A phenylalanine near the end of the last helix stood out in the binding site of the target, an antitoxin VbhA domain-containing protein from Hyphomicrobiales. The binder was a 126-residue nanobody, numbered sequentially along its chain. All structures and all changes in binding were computed, and none was measured.

Target: MDQDRPDRSPKAIAKRQKAADQARAANIRAGYTHDPFLEEVTARYVAGEISREEMQDLLIRKFSRT

Starting nanobody: QVQLVESGGGLVQAGGSLRLSCAASGRTGNIYIMGWFRQAPGKEREIVGAIIWSNGKTYYADSVRGRVTISRDYAQNTVYLQMNSLKPEDTAVYYCAADVVYPSGDGGLLGSKDYWGQGTQVTVSS

This is the structural model for those sequences.
Amino acid sequence: MDQDRPDRSPKAIAKRQKAADQARAANIRAGYTHDPFLEEVTARYVAGEISREEMQDLLIRKFSRT
Amino acid sequence: QVQLVESGGGLVQAGGSLRLSCAASGRTGNIYIMGWFRQAPGKEREIVGAIIWSNGKTYYADSVRGRVTISRDYAQNTVYLQMNSLKPEDTAVYYCAADVVYPSGDGGLLGSKDYWGQGTQVTVSS
Repeated sequence: MDQDRPDRSPKAIAKRQKAADQARAANIRAGYTHDPFLEEVTARYVAGEISREEMQDLLIRKFSRT
Repeated sequence: QVQLVESGGGLVQAGGSLRLSCAASGRTGNIYIMGWFRQAPGKEREIVGAIIWSNGKTYYADSVRGRVTISRDYAQNTVYLQMNSLKPEDTAVYYCAADVVYPSGDGGLLGSKDYWGQGTQVTVSS
């Protein structure tokens, strides 16, 4: 019922996982080093456990503690 | 790869207003968040506020809520901090910061490179 949450069907999850894997590869080429927090937040979004807005809020909180 | 240059700091009387600017240059296409921090003498650095670059969503610390506004000029890669009703306790060095995220399209926001400006002094006299 939560309209903000991503579709949790296996097909939708696989699609988001593919997008995340492609992004990781591009980010590594641009200097990304493994960040456990960013990986966990991404995995939760891919699984549909958090919405895009919830993901952004988590990333803002990380930024604020810099 | 990203350089941040702050401007607009200075001396201002209590109750006054000041607008700080932070221009980003270099490889700016992957900036995800820009924001402002401040550090007063003898205190820990604290966030003032932040803006999500792609959609303009803003966040503000409770200590300044209602008195500051962050805005952006997307075309010039510049973020602004408008401060109103300034108080002596707002006296601090103000820093611009950016988080660069190499995009995933729809899937992820994977990046961990923080960039900082040199800081600009704001002094609020009573």

That phenylalanine, target F63, initially lay against binder I33, F37, I47, A50, A97 and D99. Nearby, CDR1 and CDR2 met target L59 and I60, while CDR3 reached across to N27 and L38. Each step was compared with the template, the best design up to that point.

## Step 1: Three neighbors in CDR3

Y102->F/P103->F/S104->D lowered computed binding. Binder Y102 had rested on target N27 and hydrogen-bonded to it through the backbone, while P103 and S104 only grazed the same helix. The variant could not be placed reliably, so its contacts offered no explanation.

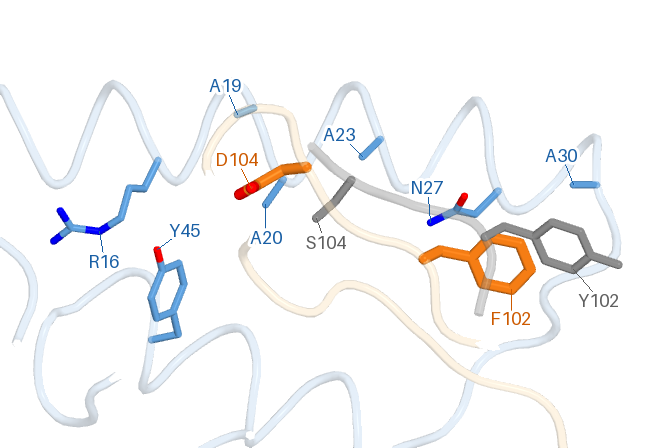
Y102->F and S104->D near target A19, A23 and N27, with old side chains gray, new ones orange and target residues blue. Here and below, any dashes link polar atoms that lie close in one sampled model; the discussion ignores those that don't recur across predictions.

## Step 2: One position in each CDR

Computed binding also went down with G35->Q/N55->Q/G108->A. Binder G35 had been at the edge of target F63, N55 had brushed Q56, and G108 had no consistent partner. A glutamine at 35 may have crowded F63, but no dependable complex emerged to show this.

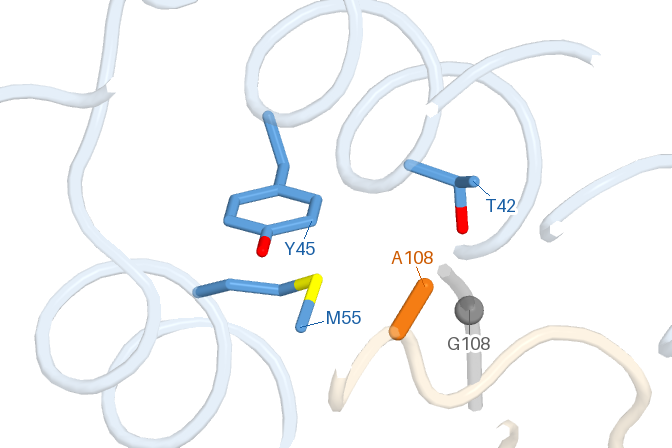
G108->A with target T42, Y45 and M55.

## Step 3: Positions 33, 59 and 102

I33->G/Y59->E/Y102->H was computed to be unfavorable. It removed binder side chains that had covered target I60, F63 and N27, and replaced a hydrogen-bond partner of target D57 with a like charge. Either effect could have mattered, though the variant's placement was too uncertain to tell.

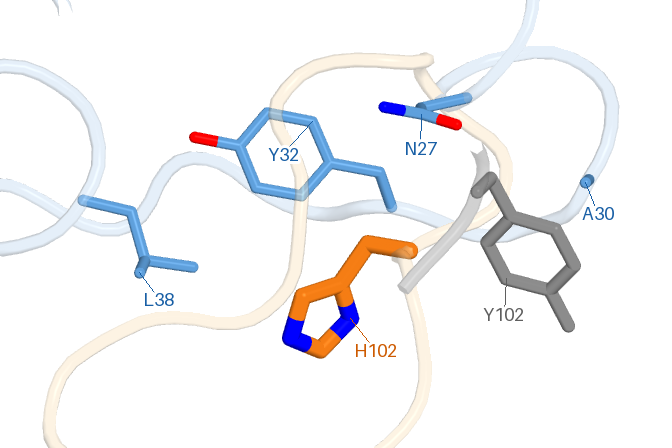
Y102->H near target N27, A30 and Y32, with the variant laid onto the earlier design's pose.

## Step 4: Aliphatic residues in CDR1 and CDR3

With I33->A/L109->I, computed binding stayed about level, and the template was unchanged. The smaller binder A33 kept target F63 but no longer reached I60. I109 stayed on target L59 and added a backbone hydrogen bond to T42, so losses and gains may have offset each other.

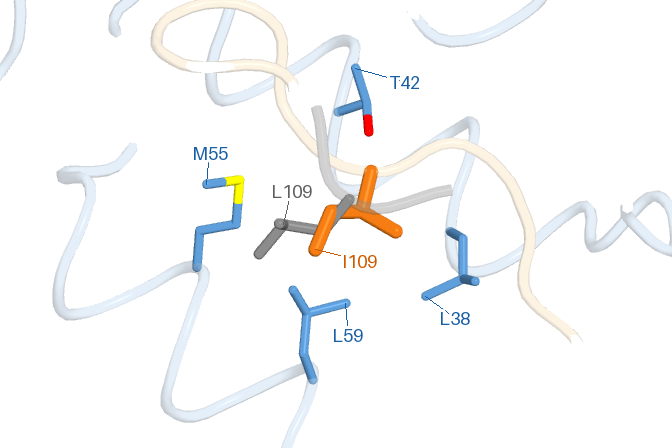
L109->I among target L38, T42, M55 and L59.

## Step 5: Positions 32, 104 and 114

Y32->H/S104->V/D114->F made little difference to computed binding and was not retained. Binder H32 lay on target L59 as the tyrosine had. V104 settled against target A20 and A23, and F114 against F63 and T66, but this added contact brought no net benefit.

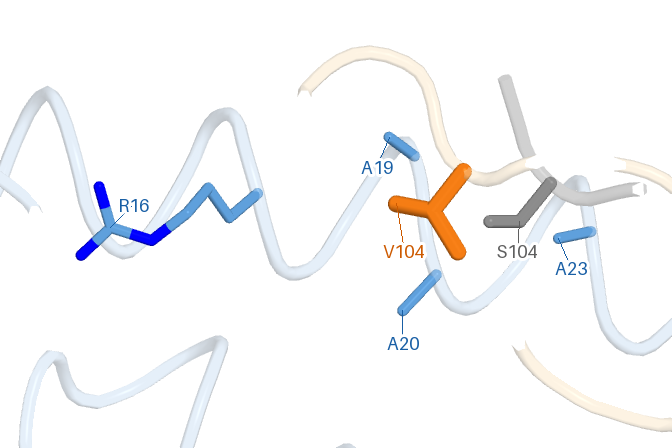
S104->V beside target A19, A20 and A23.

## Step 6: Glycine 108

Computed binding went up with G108->V, which entered the template. Where the glycine had made no lasting contact, the valine nestled against target A19, A20 and Y45. Binder D114 also gained a hydrogen bond to target T66. A compact hydrophobic side chain probably suited this patch by covering two alanines and an aromatic ring that glycine had left open.

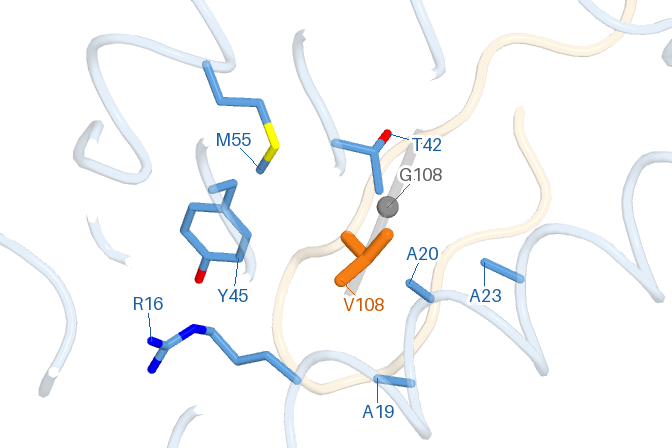
G108->V with target R16, A19, A20 and Y45.

## Step 7: Charge and polarity in CDR3

D99->K/D106->L/L110->T raised computed binding sharply and became the new template. Binder K99 kept the contact with target F63 and added a salt bridge to D35, a residue the aspartate would have repelled. L106 gave up a backbone hydrogen bond to target R52 and lay along K15 and R16, whose long side chains offer nonpolar surface. T110 left target L38 and T42 for A20, while staying on R24 and hydrogen-bonding to N27. The gain could not be apportioned among these substitutions.

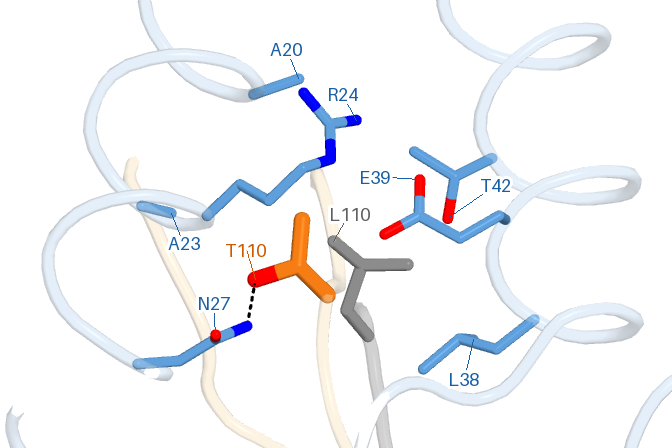
L110->T among target A20, R24, N27 and L38.

## Step 8: Positions 32, 99 and 112

Y32->F/K99->L/S112->H was computed to be strongly unfavorable. Binder L99 still touched target F63 but could not form the salt bridge to D35. H112 moved onto target L38, losing the serine's hydrogen bonds to D35 and the T33 backbone. F32 kept target L59 and added Q56. Depriving D35 of both polar partners was a plausible cause of the drop.

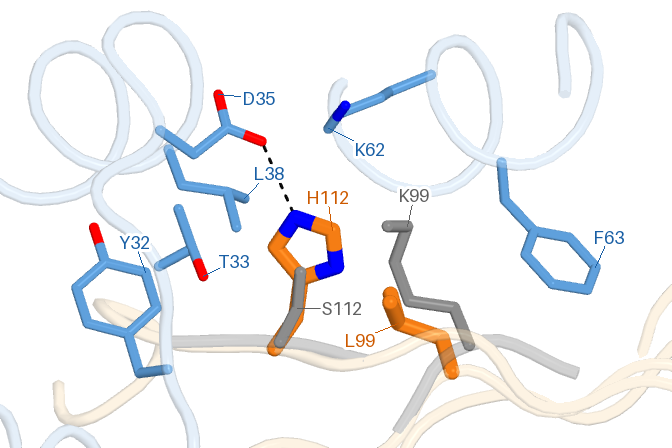
S112->H and K99->L near target T33, D35, L38 and F63.

## Step 9: Positions 33 and 99

Computed binding fell steeply with I33->V/K99->L. Binder V33 held target I60 and F63 but lost L59, and L99 again kept F63 without the bridge to D35. The leucine was common to this step and the previous one, which suggested that hydrophobic contact alone did not replace the lysine, although it was never tested singly.

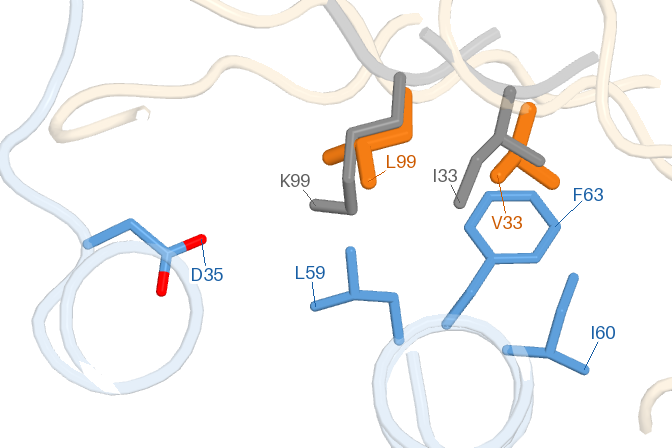
I33->V and K99->L with target D35, L59, I60 and F63.

## Step 10: Valine 108

V108->L brought computed binding down. The leucine kept the valine's contacts with target R16, A20 and Y45 and extended to A19, T42 and V46, while binder S112 ceased to lie against target D35. Wider contact was therefore no advantage. The patch may have fitted valine closely, with the longer side chain disturbing the rest of the loop.

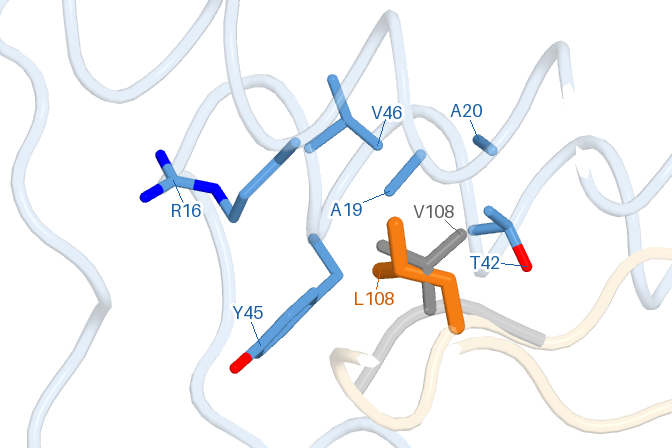
V108->L among target R16, A20, T42, Y45 and V46.

## Step 11: Positions 30, 52 and 109

A large drop in computed binding followed N30->L/I52->K/L109->Q. Binder L30 lost the hydrogen bond to target Y32. K52 formed a salt bridge to target E53 and a hydrogen bond to Q56, but left I60. Q109 kept target L38 and the backbone bond to T42 while losing M55. The new polar bonds apparently did not make up for what was lost.

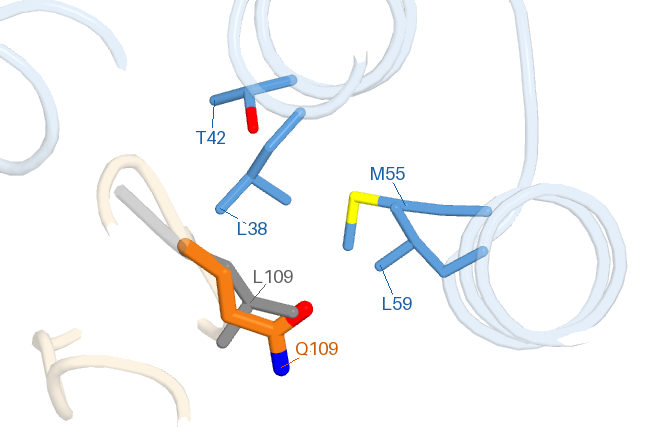
L109->Q with target L38, T42, M55 and L59.

## Step 12: Positions 33, 103 and 112

I33->V/P103->Y/S112->H was computed to be favorable and was carried forward. The binder shifted on the target. Its Y103 lay against target R52 and M55, both suitable partners for an aromatic ring, whereas the proline had only skimmed A23. H112 hydrogen-bonded to target D35 and met F37 and K62. V33 again lost target L59, while binder Y32 gained Q56 and I60.

V33 and H112 had each appeared in an unfavorable variant alongside L99. Their tolerance here cast further suspicion on that leucine, although the shift complicated the comparison.

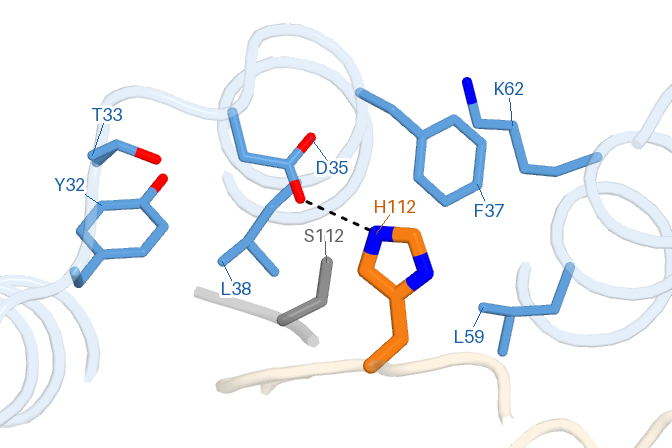
S112->H near target D35, F37, L59 and K62.

## Step 13: Positions 52, 107 and 114

I52->L/G107->K/D114->E sent computed binding far down. Binder I52 had rested on target I60, G107 had lain just beside Y45 and M55, and D114 had brushed F63 and T66. There may have been no room for a lysine at 107, but without a reliable complex the cause remained open.

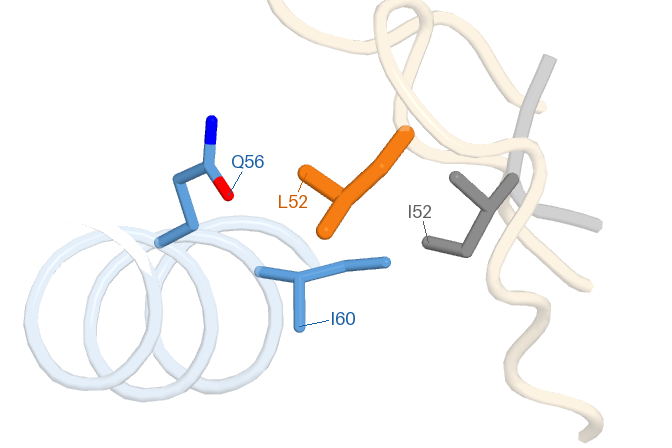
I52->L beside target Q56 and I60.

## Step 14: Positions 35, 98 and 109

G35->W/A98->V/L109->W was computed to be highly unfavorable. Binder G35 and A98 had bordered target F63, and L109 had sat among L38, V41 and L59 with a backbone hydrogen bond to T42. All the replacements were bulkier, so crowding was a reasonable guess, though no credible placement was obtained.

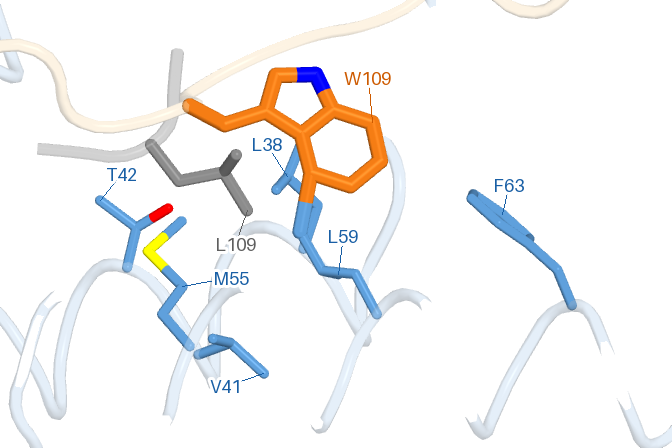
L109->W among target L38, V41, T42 and L59.

## Step 15: Positions 32 and 105

Computed binding rose with Y32->F/G105->D, and both substitutions joined the template. Binder F32 stayed on target Q56, L59 and I60 but lost the tyrosine's hydrogen bond to the Q56 backbone, and V33 lost I60. Neither glycine nor aspartate at 105 touched the target consistently. The contacts did not explain the gain.

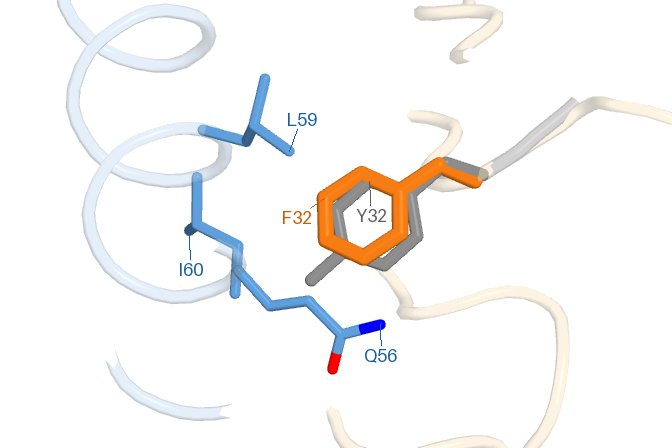
Y32->F against target Q56, L59 and I60.

## Step 16: Positions 52, 108 and 112

With I52->D/V108->Q/H112->Y, computed binding went down markedly. Binder D52 lost target I60 and found no other partner. Q108 hydrogen-bonded to the backbone of target R16 but gave up A20 and V46. Y112 kept the bond to target D35 and gained L38 while losing L59 and K62. Putting polar groups at the hydrophobic positions 52 and 108 probably contributed.

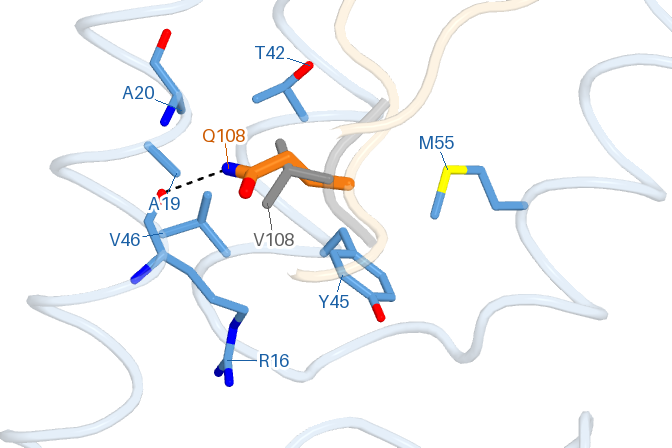
V108->Q with target R16, A20, Y45 and V46.

## The final design

The best design came from step 15 and carried Y32->F/I33->V/D99->K/P103->Y/G105->D/D106->L/G108->V/L110->T/S112->H. Its computed binding was far above that of the starting nanobody, and its interface was predicted with confidence.

Final nanobody: QVQLVESGGGLVQAGGSLRLSCAASGRTGNIFVMGWFRQAPGKEREIVGAIIWSNGKTYYADSVRGRVTISRDYAQNTVYLQMNSLKPEDTAVYYCAAKVVYYSDLGVLTGHKDYWGQGTQVTVSS

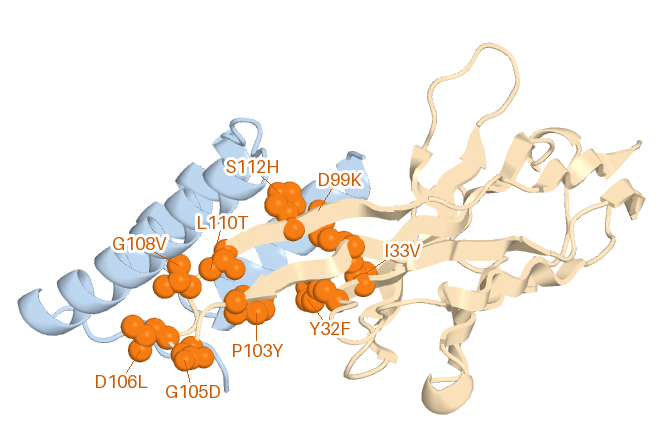
The final complex, with the target pale blue, the binder pale orange and side chains that differ from the start as orange spheres.

## What the predictions favored

The predictions favored a hydrophobic enclosure for target F63, formed by binder V33, F37, A50, A97 and the chain of K99. Binder F32, I52 and Y59 covered the adjoining target I60, with F32 also on L59. Framework R45 and W116 held the target's terminal T66.

In CDR3, they favored a compact hydrophobic residue at 108 against target A20 and Y45, the only gain traced to a single substitution. Binder 109 suited leucine, or apparently isoleucine, near target L38 and L59. Favorable combinations placed binder Y103 on target R52 and M55, L106 on K15 and R16, and T110 by N27. Target D35 appeared to want a polar partner, finally binder H112. Lysine was the preferred residue at binder 99, although its salt bridge to D35 was absent from the final complex.

The predictions disfavored leucine at binder 108 and, always in combination with other substitutions, leucine at 99, bulk at 35, replacement of I52 or Y102, glutamine at 108 or 109, and tryptophan at 109. Additional contacts or polar bonds did not by themselves raise computed binding.